# Substitutions in a minibinder against a yeast phospholipase C domain

The target is the PI-PLC X-box domain of 1-phosphatidylinositol 4,5-bisphosphate phosphodiesterase 1 from Saccharomyces cerevisiae.

Target sequence: YSKPLNHYFIASSHNTYLLGKQIAETPSVEGYIQVLQQGCRCVEIDIWDGENGPVVCHGFLTSAIPLKTVIRVIKKYAFITSPYPLIISLEINCNKDNQKLASLIMREVLAEQLYFVGTRTDKLPSPRELKHKILLKSK

Starting binder sequence: GKELYLYYKEVLKEMFLEFKEQAEKKGLSSSFFTDEAFNSFLKEVGLTEDTVSEEGFDLADYLEKFFQYLAAKVGPKEFNQAASSQ

All structures and binding effects here are computed rather than measured, so they may be mistaken.

## Binder helices 3 and 4 and the tail

A83P in the binder: keep or toss, binding-wise?

Prediction: Toss; modelled binding worsens. In helix 4, A83 makes a backbone hydrogen bond to target S82, whereas proline finds no lasting contact and the binder shifts. Proline restricts the backbone and lacks an amide hydrogen, which may explain the loss. The starting binder remains the reference, the best design so far.

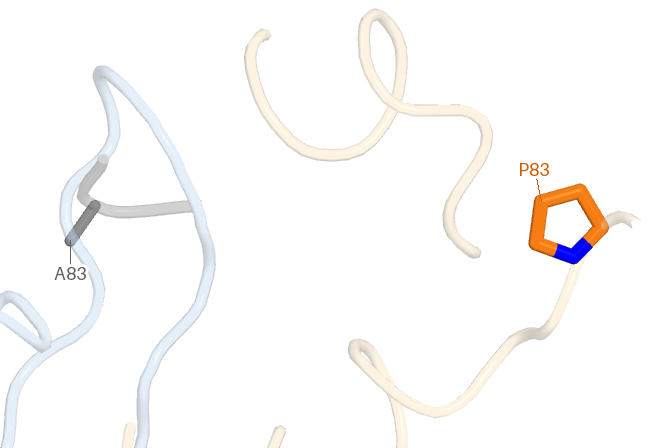
A83P, with the old binder overlaid on the new pose, the old side chain gray and the new one orange; target residues, blue in close-ups, are too distant to appear here. Each close-up shows one of several predicted models, with close polar atoms joined by dashes; a bond that most other predictions lack is treated as absent in the text.

Is E64Q predicted to make this a weaker binder of the target?

Prediction: No, a stronger one. Both side chains at this helix 3 position rest against target C42, I87 and K137, but the salt bridge to K137 becomes a hydrogen bond. A neutral amide may be easier to bury in this partly nonpolar spot. E64Q joins the reference.

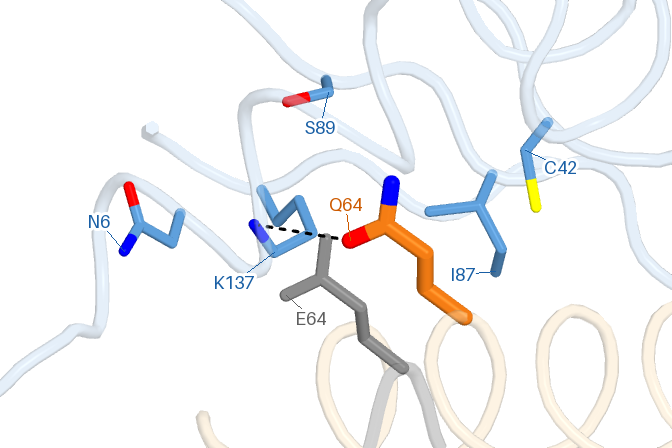
E64Q with target N6, C42, I87, S89 and K137.

Is complex formation with the target favoured or disfavoured by E78V?

Prediction: Favoured. Neither glutamate nor valine at this helix 4 position keeps in touch with the target. The binder settles differently, but direct contacts do not explain the gain. E78V is carried forward with E64Q.

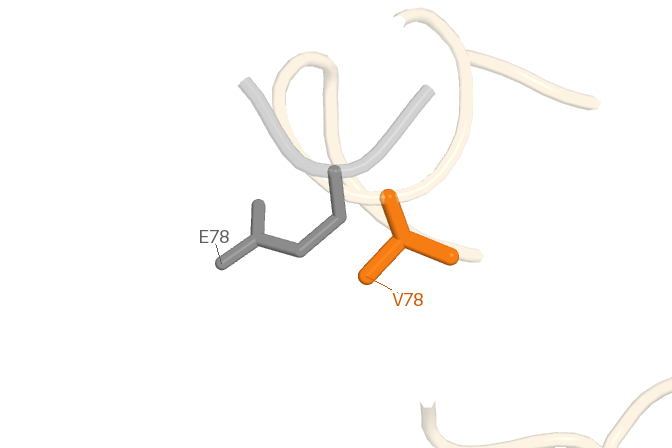
E78V, with no target residue near enough to show.

S85N: keep or toss, as far as binding goes?

Prediction: Either; computed binding is about the same. This tail position retains its backbone-to-backbone hydrogen bond with target T81. Asparagine gives up serine's additional bond to that backbone and instead lies against target T81, S82 and P83, perhaps an even trade. The reference keeps S85.

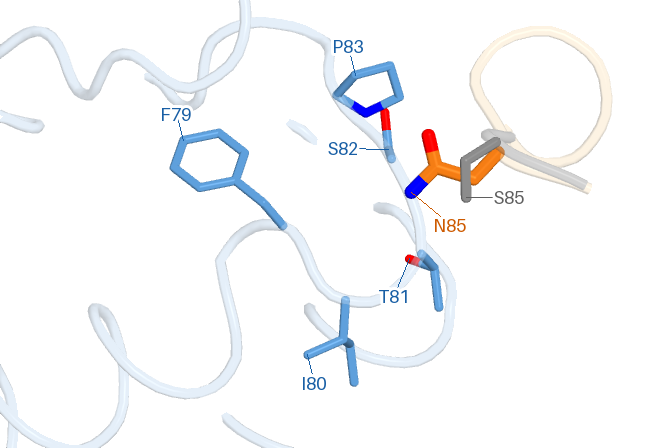
S85N beside target F79, I80, T81, S82 and P83.

## Binder helices 1 and 3 and the target's loops and strands

Is Y7W/S53T/D61E expected to weaken binding?

Prediction: Yes, binding is weaker. In helix 1, W7 preserves tyrosine's contacts with target L124 and P125 and adds target V117. Binder loop position 53 still has no stable partner, and E61 in helix 3 maintains the salt bridge to target K137. Binder Q64, however, loses its hydrogen bond to that lysine. The longer E61 may disturb its neighbour, but no single substitution can be blamed, and none is adopted.

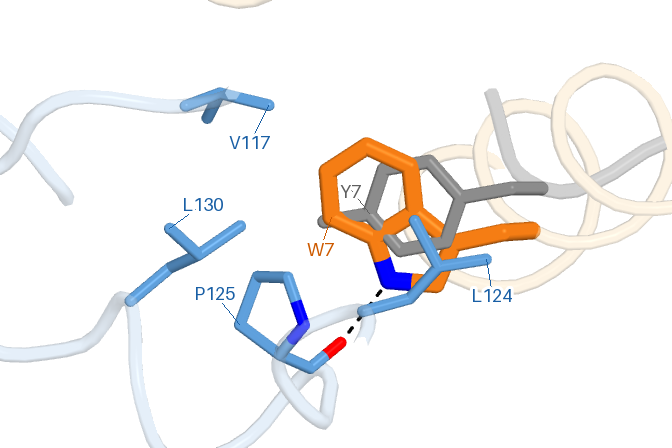
Y7W with target V117, L124, P125 and L130.

Does E18W favour or disfavour complex formation?

Prediction: It is strongly disfavoured. E18 in helix 1 forms a hydrogen bond with target Y84 and a salt bridge with target K131. Tryptophan replaces both with packing against target Y84, P127, R128 and K131. The binder moves, and its M15 and L59 leave target L130. Added bulk seems a poor exchange for these polar bonds, and E18 stays.

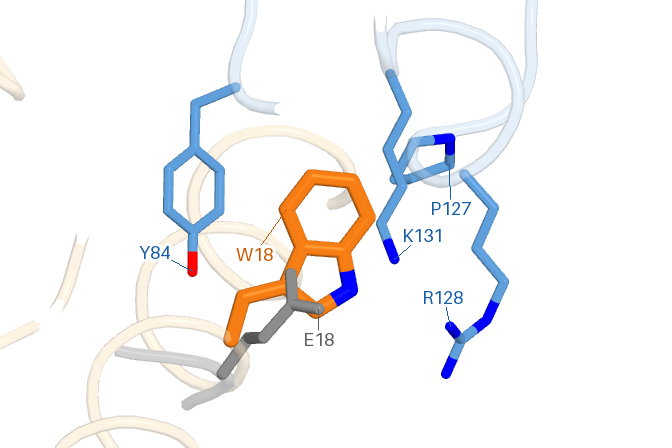
E18W with target Y84, P127, R128 and K131.

Y7W/Q64E/A83P: keep or toss for binding?

Prediction: Either; modelled binding hardly changes. In a shifted pose, W7 loses the hydrogen bond to the backbone of target P125 but spreads onto target R120, T121 and K123. E64 restores the salt bridge to target K137, while P83 lets go of target S82 and Y84. The wider tryptophan contact may offset two substitutions that earlier designs suggest are costly, though the effects cannot be separated. The reference stands.

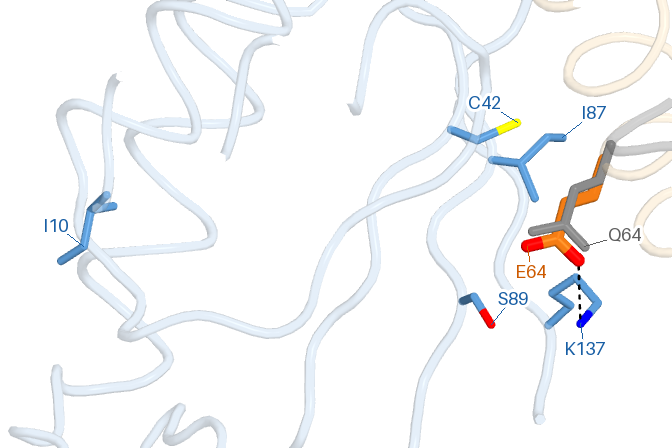
Q64E with target I10, C42, I87, S89 and K137.

Does Y7W/E14W/F57L give a weaker predicted binder?

Prediction: No, a stronger one. W7 retains tyrosine's contacts, including the hydrogen bond, and adds target Y115. Further along helix 1, E14 touches only target P127, whereas W14 also covers target Y84, P85, R128 and K131. In the binder's loop, L57 loses phenylalanine's contact with target V117, which binder D58 picks up. The pose changes, and binder E18 loses its salt bridge.

A broad indole ring plausibly suits this patch of prolines, tyrosine and long basic side chains, but the gain belongs to the three substitutions together. All three enter the reference.

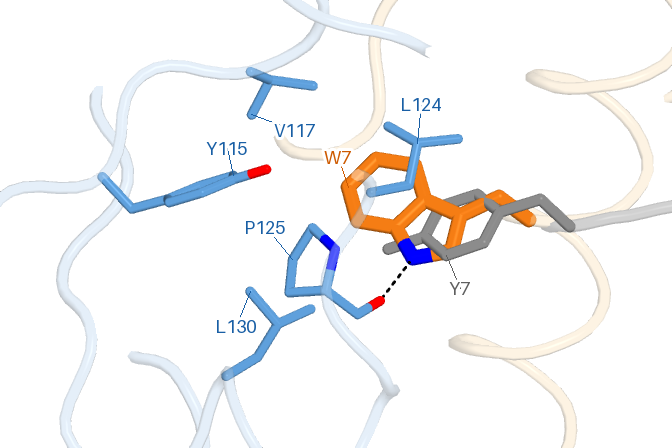
Y7W with target Y115, V117, L124, P125 and L130.

Is the complex favoured or disfavoured by E10K/W14E/Q68N?

Prediction: Neither; formation is essentially unaffected. In helix 1, K10 loses glutamate's contact with target P127, and position 14 shrinks back to touching only that proline. In helix 3, previously unengaged position 68 gains a hydrogen bond to the backbone of target A11. The binder shifts and its M15 reaches target P127 and L130, so new contacts may compensate for the missing tryptophan. The reference is unchanged.

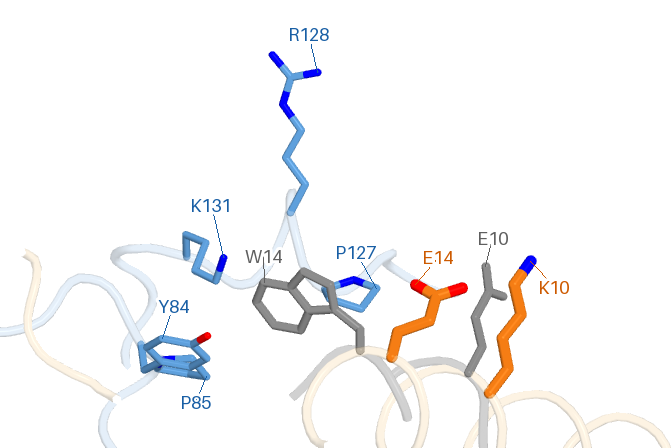
W14E and E10K with target Y84, P85, P127, R128 and K131.

## Around binder position 68

Q64E/Q68N/Q81P: keep or toss, binding-wise?

Prediction: Either; expected binding is similar. E64 exchanges a hydrogen bond for a salt bridge with target K137, but sits near the like charge of target E44. Two positions without lasting contacts acquire them: N68 meets target L19, and P81 in helix 4 meets target Q38 and T81. Binder A83 loses its hydrogen bond to target S82. Gains and losses may cancel, and nothing is carried forward.

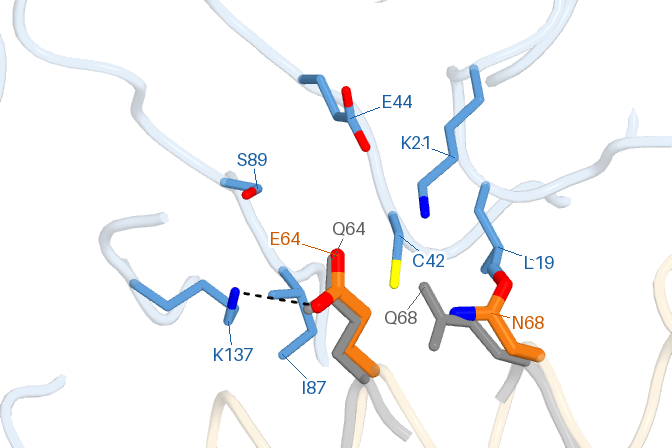
Q64E and Q68N with target residues including L19, C42, E44 and K137.

Does Q68N alone weaken predicted binding?

Prediction: No, it stays about the same. Unlike glutamine, N68 touches target I10, while binder W14 loses target P85. Asparagine has a different partner in each design containing it, which suggests that this position is no firm anchor. The reference retains Q68.

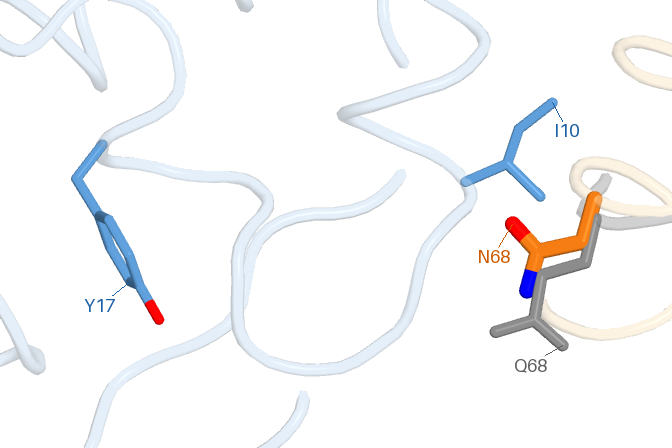
Q68N near target I10 and Y17.

## The middle of binder helix 1

Is complex formation favoured or disfavoured by V11Y?

Prediction: Disfavoured, by a large margin. Tyrosine touches the same target residues as valine, P127 and L130, but its helix neighbours suffer: binder L4, W7 and E10 lose target L124, Y115 and P127, respectively. The larger ring may wedge the helix away from the surface. V11 stays.

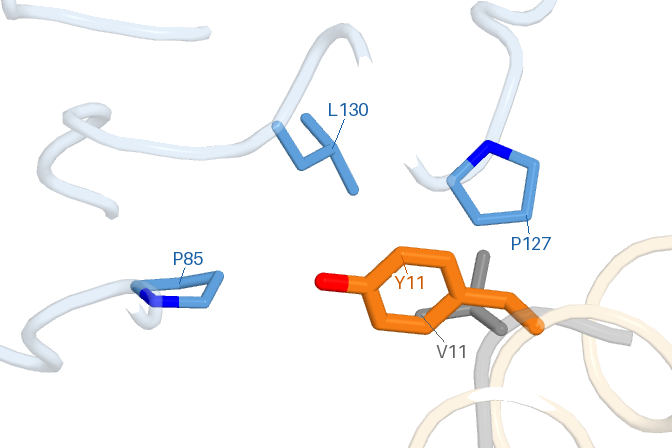
V11Y with target P85, P127 and L130.

E18F: keep or toss for binding?

Prediction: Toss; computed binding is far worse. Phenylalanine still leans on target Y84 but cannot make glutamate's hydrogen bond to it. The binder moves, and its W14 loses target Y84 and P85. Both aromatic replacements remove this bond, whereas the reference manages without the salt bridge to target K131. The hydrogen bond, or glutamate's slimmer shape, therefore probably matters most. E18 is retained.

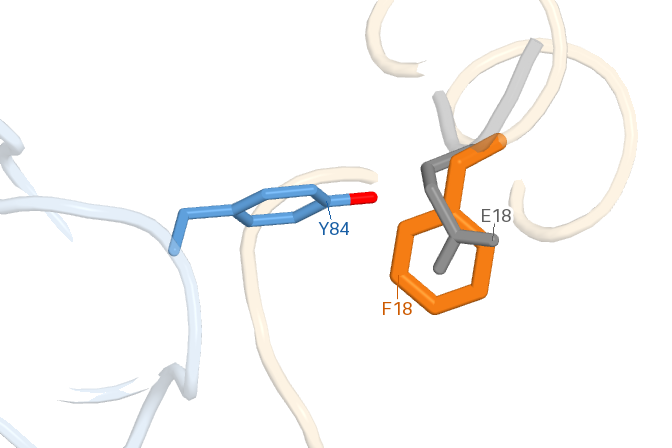
E18F beside target Y84.

## Binder helices 4 and 3

Is P76H expected to make a weaker binder?

Prediction: Yes, weaker. P76 in helix 4 has no persistent target contact. Histidine hydrogen-bonds to target Q22 and the backbone of target N15 and T16, and also touches target L19. These additions do not explain the decline. Proline may help shape the helix, or the lost contact between binder W14 and target Y84 may matter more. The reference keeps P76.

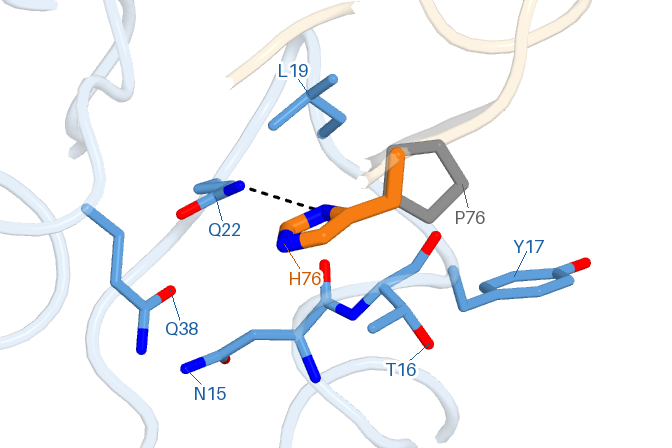
P76H with target N15, T16, Y17, L19, Q22 and Q38.

Does A60T favour or disfavour formation of the complex?

Prediction: It is disfavoured. A60 in helix 3 sits against target L135, and threonine also reaches target I87 and K137. However, binder L59, D61 and L63 lose their packing with target L135, K137 and I87, respectively. The branched side chain may crowd its neighbours, and it generally suits helices less well than alanine. A60 stays.

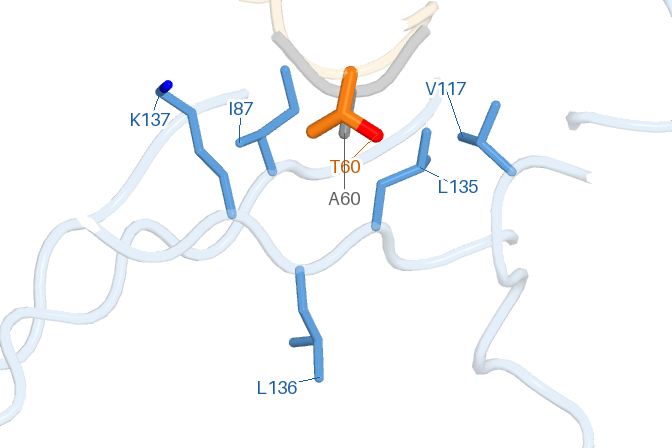
A60T with target I87, V117, L135, L136 and K137.

## The whole interface

The best design overall is Y7W/E14W/F57L/E64Q/E78V. It is predicted to bind far better than the starting binder, and its interface is modelled with confidence.

Final binder sequence: GKELYLWYKEVLKWMFLEFKEQAEKKGLSSSFFTDEAFNSFLKEVGLTEDTVSEEGLDLADYLQKFFQYLAAKVGPKVFNQAASSQ

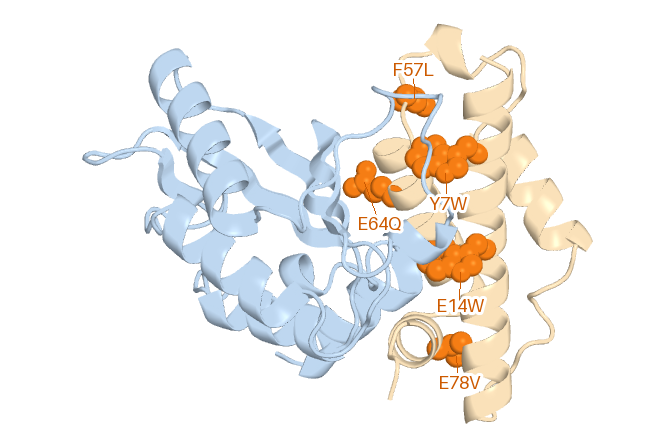
The final complex, with the target pale blue, the binder pale orange and side chains that differ from the start as orange spheres.

In binder helix 1, the predictions favour nonpolar side chains along the target surface formed by Y84, P85, L124, P125, P127 and L130. Binder L4, W7, V11, W14, M15 and F19 supply them, although the tryptophans improve the design only as tested together with F57L. Position 11 appears to need a compact side chain, and position 18 a glutamate that hydrogen-bonds to target Y84. Aromatic rings at these two positions cause the largest predicted losses.

In helix 3, binder L59, L63 and F67 cover the target's C42, I87 and L135, while binder D61 and Q64 form polar bonds with target K137. The predictions favour a small alanine at position 60 and glutamine at 64, though glutamate at 64 is tolerated in some combinations.

In helix 4, they favour valine at 78, for reasons the contacts leave open, and avoiding the single substitutions P76H and A83P. Throughout, a side chain that touches more of the target is not necessarily predicted to bind better, particularly when other binder residues lose their contacts.